Interviewer: What surface does this minibinder cover?

Designer: A patch of helix, strand and loop on a DUF1330 domain-containing protein from Pseudomonadota. It offers several positively charged side chains, some acidic ones, and glycines whose backbone is open to hydrogen bonding. All structures and outcomes here are computed predictions, untested by experiment.

Interviewer: The target sequence is: MLKQMFITAMLFVATMAYAETVRPAYYVAEFQPTDREGIKAYSAQVESTFKPYSGRFIVRGGEADVKEGFGVQGRLVIIKFDSLKQAQEWYNSSAYQKIIPIRQRSGNSRTYIVEGLPDNNSK

The starting binder, our first incumbent, is: SMSEEEIYERVRRILERNFLPGDREEVMRLFQRARRRYKEKGEIDEEDLAAFKDFFFDDPGSLESMLRLVRQ

Predicted starting complex, target first:
Amino acid sequence: MLKQMFITAMLFVATMAYAETVRPAYYVAEFQPTDREGIKAYSAQVESTFKPYSGRFIVRGGEADVKEGFGVQGRLVIIKFDSLKQAQEWYNSSAYQKIIPIRQRSGNSRTYIVEGLPDNNSK
Amino acid sequence: SMSEEEIYERVRRILERNFLPGDREEVMRLFQRARRRYKEKGEIDEEDLAAFKDFFFDDPGSLESMLRLVRQ
């Protein structure tokens, strides 16, 4: 009973600490298609490549309200991941790497991964 | 409500971001036809909707914007 209480307490503390340090990450892409039919094969597959790594679309196209500067070139896509590690592992995964050439030959893109602030209500 | 000038300026911005010039002309013609048929029927024509979905198949945000503009 006492050992189980310590083990449970240590797991709880570790879980809380991990949650406070875990920060989401975002794959951001601006994509201007030059081959509208060609990009369809990439678009049909891409979600299946990032779901195993916690990925989900939070922006997929739509109208940007540009306030200053040049704005978004092409359509904007943002895929949110639970962590930078998962976003990087997805990008480097064989499943995603196999479809990158389809995207590259089907349009012009500017892409990057950025780590965000923590999602929870911590200060 | 939006003026005709504002409607077409928003359509132009969507087309410029998403399409090469030849496709822009085609989607502009679709937009104009879809608006005309919407005004006649009170709903978006099924053939026009299918064509919009094909042009914007991987861009649901722009599809939604275009359909709202058709109904203006």

Does L to P at position 20, with D to M at position 59, damage binding?

Designer: It doesn't; predicted binding is about level, so the incumbent stays. P20 keeps the contact with target T34 and adds P33. M59 still rests against target R75, but gives up the aspartate's contact with target G61 and its hydrogen bond to the G62 backbone. Gains and losses may cancel.

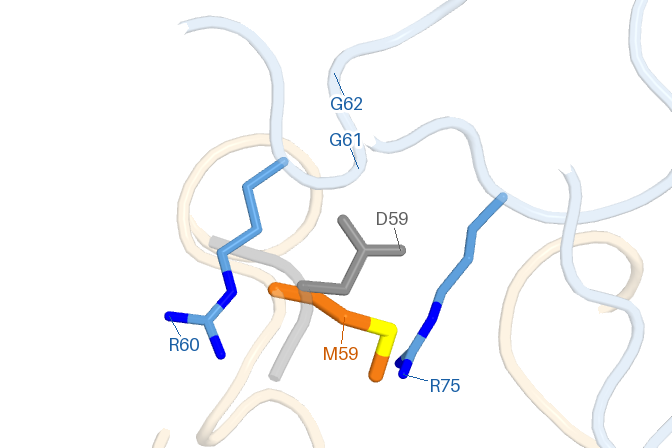
D to M at position 59, old side chain gray and new orange, with target R60, G61, G62 and R75 in blue. Here and below, any dashes link polar atoms that lie close in one sampled model; the discussion ignores those that don't recur across predictions.

Interviewer: Better, worse or tie: R to N at position 17 with D to S at position 59?

Designer: Worse, in the prediction. In the incumbent, R17 touches target Q32 and G74, and D59 touches target G61, G62 and R75. The variant has no reliable placement, so I can't say which contacts survive.

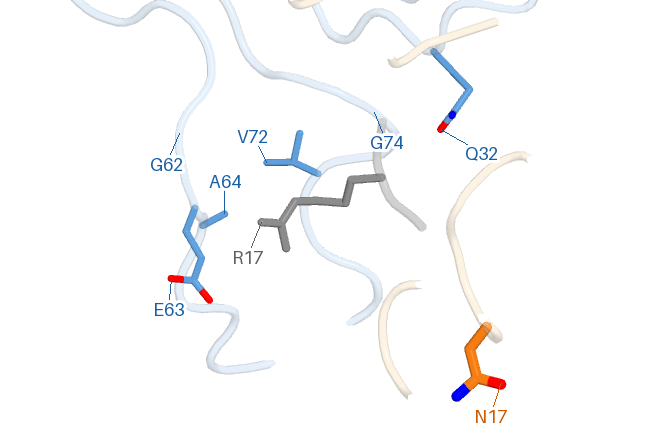
R to N at position 17, overlaid on the earlier pose, near target Q32, E63 and G74.

Interviewer: True or false: R to N at position 17 alone binds less tightly than the incumbent.

Designer: False; predicted binding is roughly equal, and the edit isn't kept. This first-helix residue loses its hydrogen bond with target Q32 and only grazes G74. The previous loss therefore probably involves S59, alone or in combination.

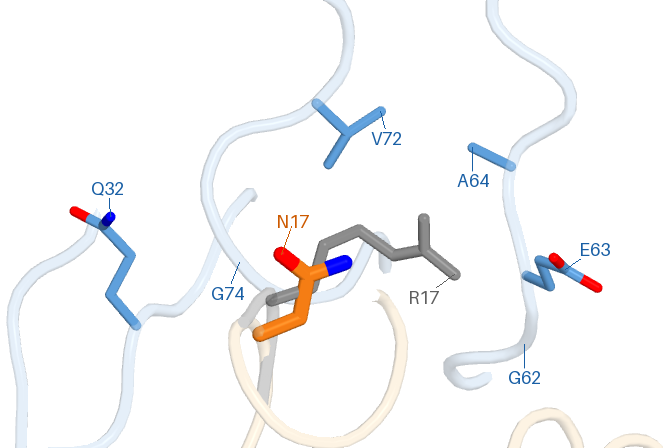
R to N at position 17, near target Q32, V72 and G74.

Interviewer: Does F to Y at position 55 help or hurt?

Designer: It helps predicted binding, and this variant becomes the incumbent. Either ring, in the third helix, lies against target R36. Elsewhere, binder I14 and S65 gain contact with target E63, including a hydrogen bond from S65. The contacts don't show how the added hydroxyl brings that about.

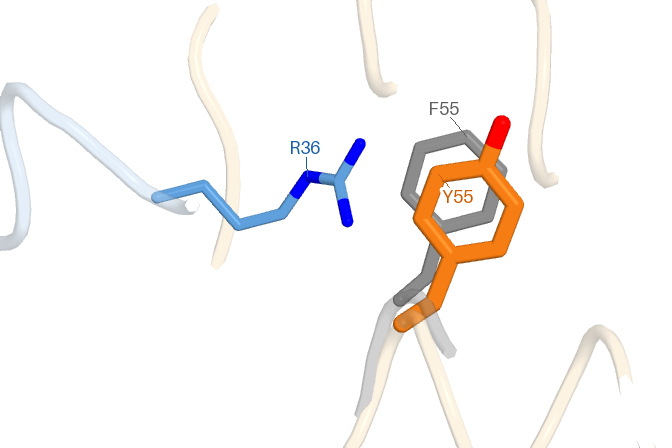
F to Y at position 55, beside target R36.

Interviewer: Tell me if this compromises binding: R to N at position 17, N to D at position 18 and D to M at position 59.

Designer: Yes, modelled binding is compromised. N17 finds the backbone of target A64, but D18 loses the asparagine's hydrogen bond to target R75. M59 forfeits a salt bridge to that arginine and the hydrogen bond to target G62. Weaker polar contact with R75 may contribute.

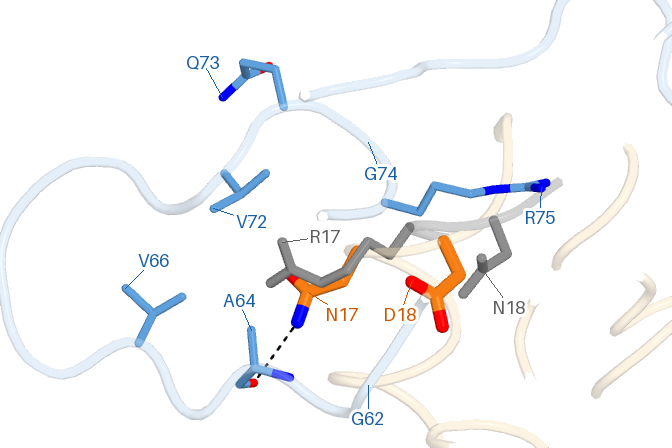
R to N at position 17 and N to D at position 18, near target A64, G74 and R75.

Interviewer: Suppose we introduce F to L at position 19 and D to G at position 23. What happens?

Designer: Predicted binding weakens greatly, and no dependable pose emerges. Both original residues engage target R36, F19 by packing from a loop and D23 through a salt bridge from the second helix. Removing ring and charge together plausibly leaves that arginine poorly held.

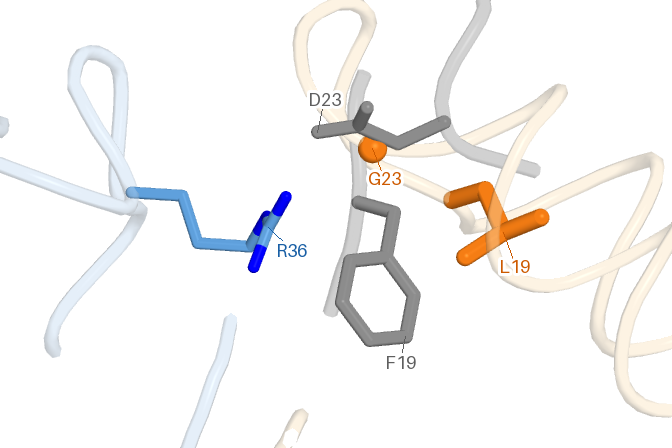
F to L at position 19 and D to G at position 23, overlaid on the earlier pose beside target R36.

Interviewer: Assess whether this damages binding: Y to F at position 55, D to S at position 59 and S to A at position 65.

Designer: It does; predicted binding suffers. The edits undo the tyrosine beside target R36, remove a charge facing R75 and delete the hydroxyl bonded to E63. With the pose uncertain, I can't divide the blame.

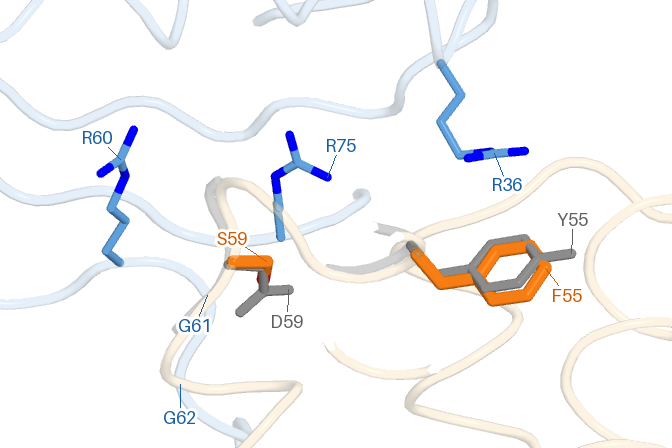
D to S at position 59 and Y to F at position 55, with target R36, G62 and R75.

Interviewer: Tag D to M at position 59, alone, as better, worse or tie.

Designer: Worse, as modelled. This loop residue still contacts target G61 and R75, but loses the R75 salt bridge and G62 hydrogen bond. Binder N18 also loses its bond to R75. In this setting, methionine's packing apparently doesn't repay those losses.

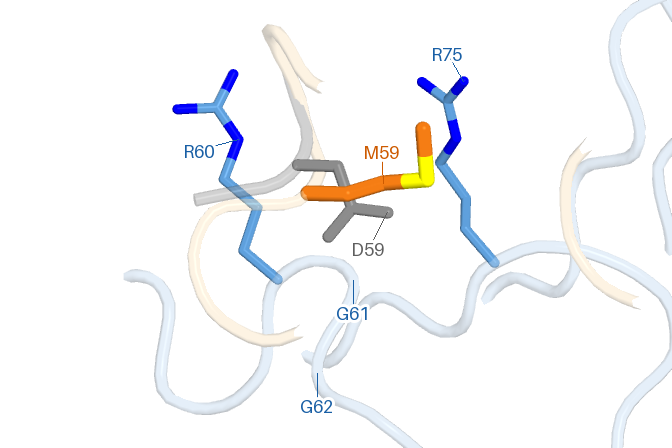
D to M at position 59, with target R60, G61, G62 and R75.

Interviewer: True or false: P to Y at position 60 loosens binding.

Designer: True, it is predicted to bind less tightly. P60 starts the fourth helix and leans on target R60, while the tyrosine variant can't be placed with confidence. Proline's compact, rigid ring may help shape this corner.

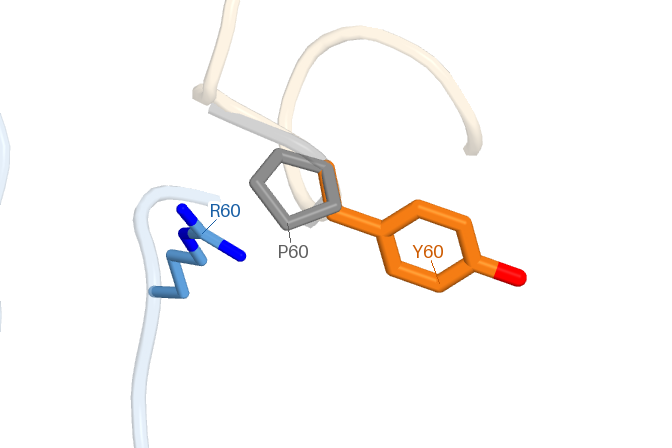
P to Y at position 60, beside target R60.

Interviewer: Take R to N at position 17, F to P at position 57 and D to S at position 59. Help or hurt?

Designer: They hurt predicted binding badly, leaving the pose unresolved. Binder F57 spreads across target K40, S43 and A44. Proline offers less surface and could bend the loop, though the accompanying serine is also suspect.

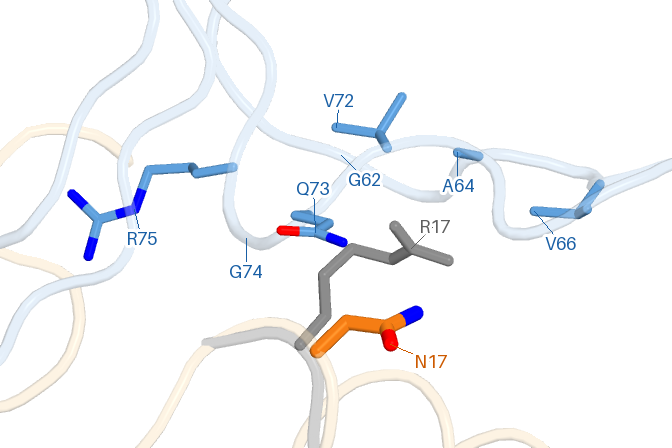
R to N at position 17, overlaid on the earlier pose near target V72, G74 and R75.

Interviewer: Tell me if Y to K at position 8, R to N at position 17 and L to P at position 20 compromise binding.

Designer: They don't; they strengthen it in the prediction, and all three join the incumbent. The contacts explain little. Position 8 has no consistent partner either way, while N17 and P20 meet target G74 and T34 as their predecessors do. Binder E16 gains a backbone hydrogen bond with target Q32, but binder D59 loses its salt bridge, and binder G61 its backbone bond with target R60.

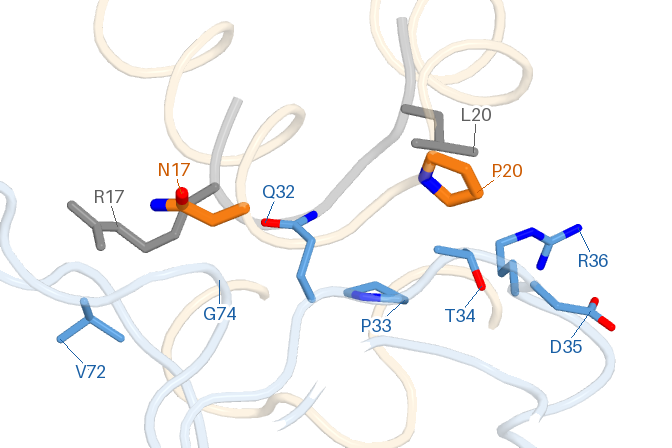
R to N at position 17 and L to P at position 20, with target Q32, T34 and G74.

Interviewer: Suppose we make R to F at position 10, F to L at position 57 and D to E at position 58.

Designer: Binding is expected to weaken sharply, with no trustworthy pose. Phenylalanine can't replace R10's salt bridge to target E63, and leucine removes the ring against target K40 and S43. Glutamate keeps D58's charge but lengthens its reach toward target S43 and R75. Any of these could matter.

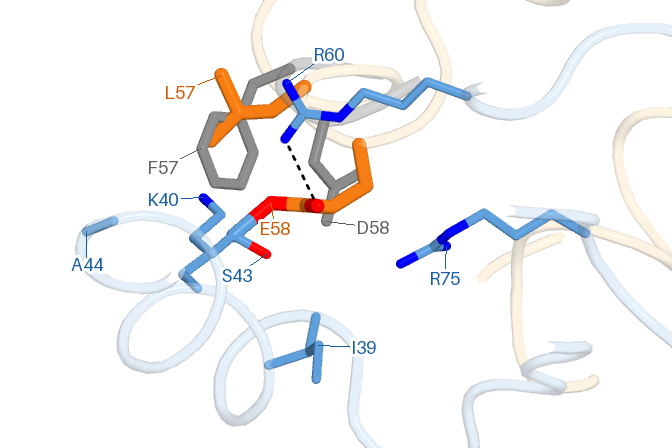
D to E at position 58 and F to L at position 57, with target K40, S43, R60 and R75.

Interviewer: Do N to D at position 18 and D to L at position 59 damage binding?

Designer: They don't; predicted binding improves greatly, making this the incumbent. Where N18 only brushes target R75, D18 makes a backbone hydrogen bond with it. L59 packs against that arginine, giving up target G61 and G62. Binder N17 now bonds to the backbones of target G74 and R75, and P20 reaches target P33. Moving the acid while adding a nonpolar contact may suit R75, but context matters: the earlier variant with D18 and M59 fares worse than its own incumbent.

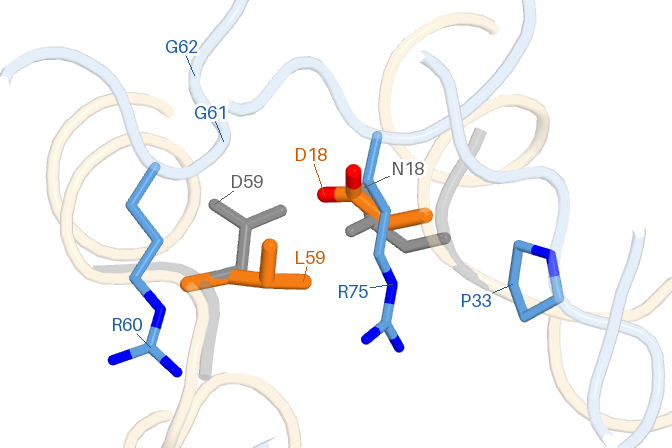
D to L at position 59 and N to D at position 18, with target P33, G61, G62 and R75.

Interviewer: Better, worse or tie for G to T at position 61?

Designer: Far worse, by prediction. The binder's glycine pairs backbone to backbone with target R60. Threonine puts a branched side chain against target G61 and G62, while binder N17 and S65 lose their bonds to the backbones of target G74 and E63. The bulk probably disturbs a close fit.

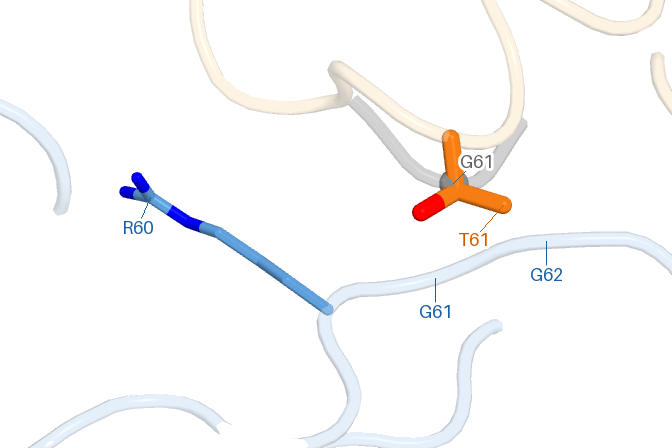
G to T at binder position 61, with target R60, G61 and G62.

Interviewer: True or false: N to I at position 17, D to V at position 18 and G to Q at position 61 loosen binding.

Designer: True, modelled binding is far looser, and the placement is unreliable. Two polar residues beside target G74 and R75 turn nonpolar, and the glycine against target R60 again acquires a side chain, which alone might be costly.

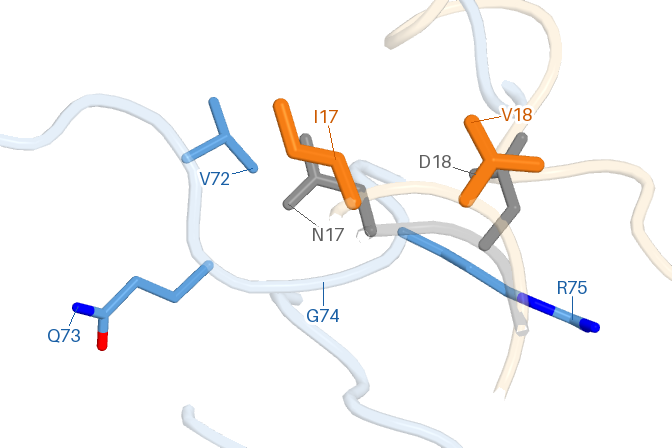
N to I at position 17 and D to V at position 18, overlaid on the earlier pose near target G74 and R75.

Interviewer: Does D to Q at position 58 help or hurt?

Designer: It hurts severely in the prediction, and no clear pose remains. D58 hydrogen-bonds to target S43, makes a backbone hydrogen bond with R60 and forms a salt bridge with R75. Glutamine is neutral and longer, so charge, reach or both seem important.

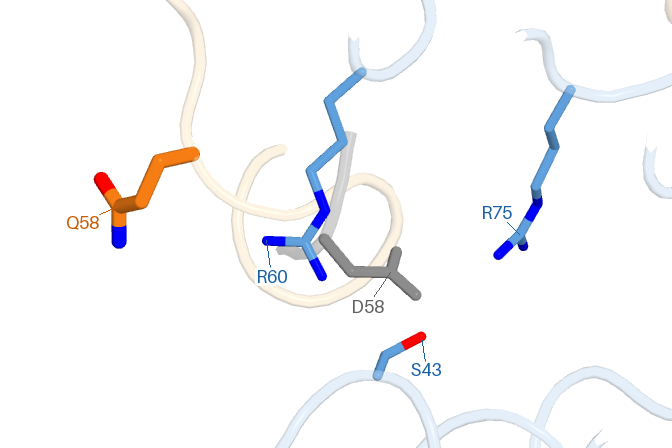
D to Q at position 58, overlaid on the earlier pose with target S43, R60 and R75.

Interviewer: Tell me if D to N at position 18, F to L at position 19 and L to T at position 59 compromise binding.

Designer: Yes, predicted binding is heavily compromised. N18 only skims target R75, and L19 hardly reaches target R36, where the ring packs. T59 contacts target G61 and R75. Binder D54 gains salt bridges to target R36 and K40, but these apparently can't offset the losses, which include hydrogen bonds from binder N17, S62 and S65.

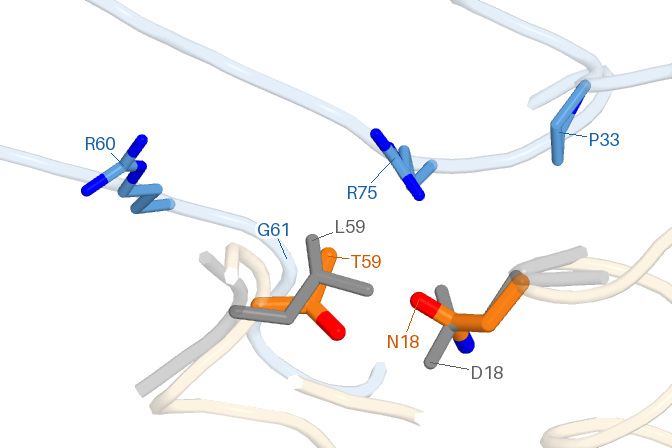
L to T at position 59 and D to N at position 18, with target P33, G61 and R75.

Interviewer: What would R to E at position 13 with L to F at position 59 do?

Designer: Binding is expected to fall steeply. R13 has no regular target partner, whereas L59 sits against target R75. The ring may fit poorly, or the charge reversal may unsettle the first helix; without a credible pose, both are guesses.

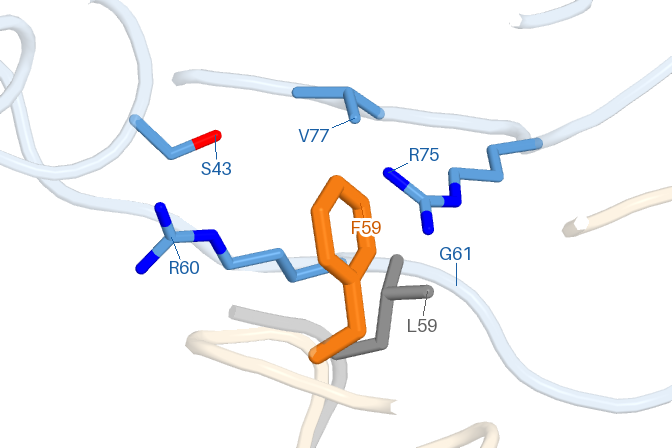
L to F at position 59, with target S43, R60, R75 and V77.

Interviewer: Assess whether D to N at position 18 with L to A at position 59 damages binding.

Designer: It does; computed binding suffers. Both positions keep only glancing contact with target R75, and binder N17 loses its bond to target G74. This fits the idea that D18 and L59 hold the arginine together, without separating their shares.

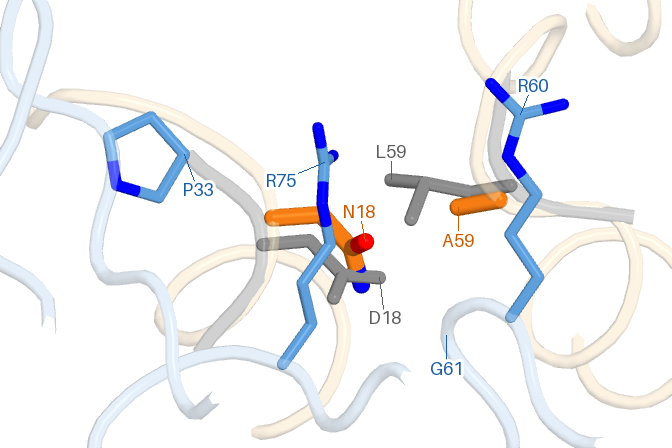
L to A at position 59 and D to N at position 18, with target P33, R60, G61 and R75.

Interviewer: Which design comes out best overall?

Designer: The incumbent carrying K8, N17, D18, P20, Y55 and L59. It is predicted to bind far better than the start, with a confidently modelled interface. Its sequence is: SMSEEEIKERVRRILENDFPPGDREEVMRLFQRARRRYKEKGEIDEEDLAAFKDYFFDLPGSLESMLRLVRQ

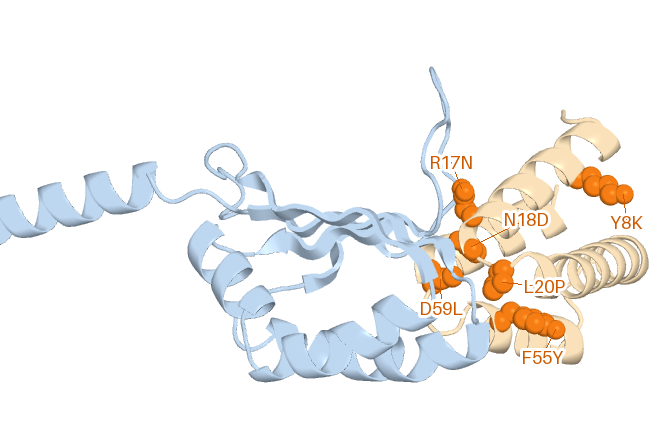
The final complex, target pale blue and binder pale orange, with side chains that differ from the start as orange spheres.

Interviewer: So what does this target want from a binder?

Designer: The predictions favor surrounding its arginines with both acidic and nonpolar groups. Target R75 takes a short acid at binder position 58 and, as a pair, D18 and L59. Target R36 takes binder F19, D23 and Y55, with tyrosine preferred over phenylalanine at 55. Binder F57 covers target K40 and S43, and binder R10 pairs with target E63, though positions 10, 19, 23 and 57 change only alongside others.

They also favor a close approach to the target's backbone, through small polar residues at binder positions 17, 62 and 65, proline at 60 and glycine at 61. They argue against adding bulk at 60 or 61, replacing the aspartate at 58, stripping away the interface's aromatic rings, or assuming that any nonpolar residue will serve at 59.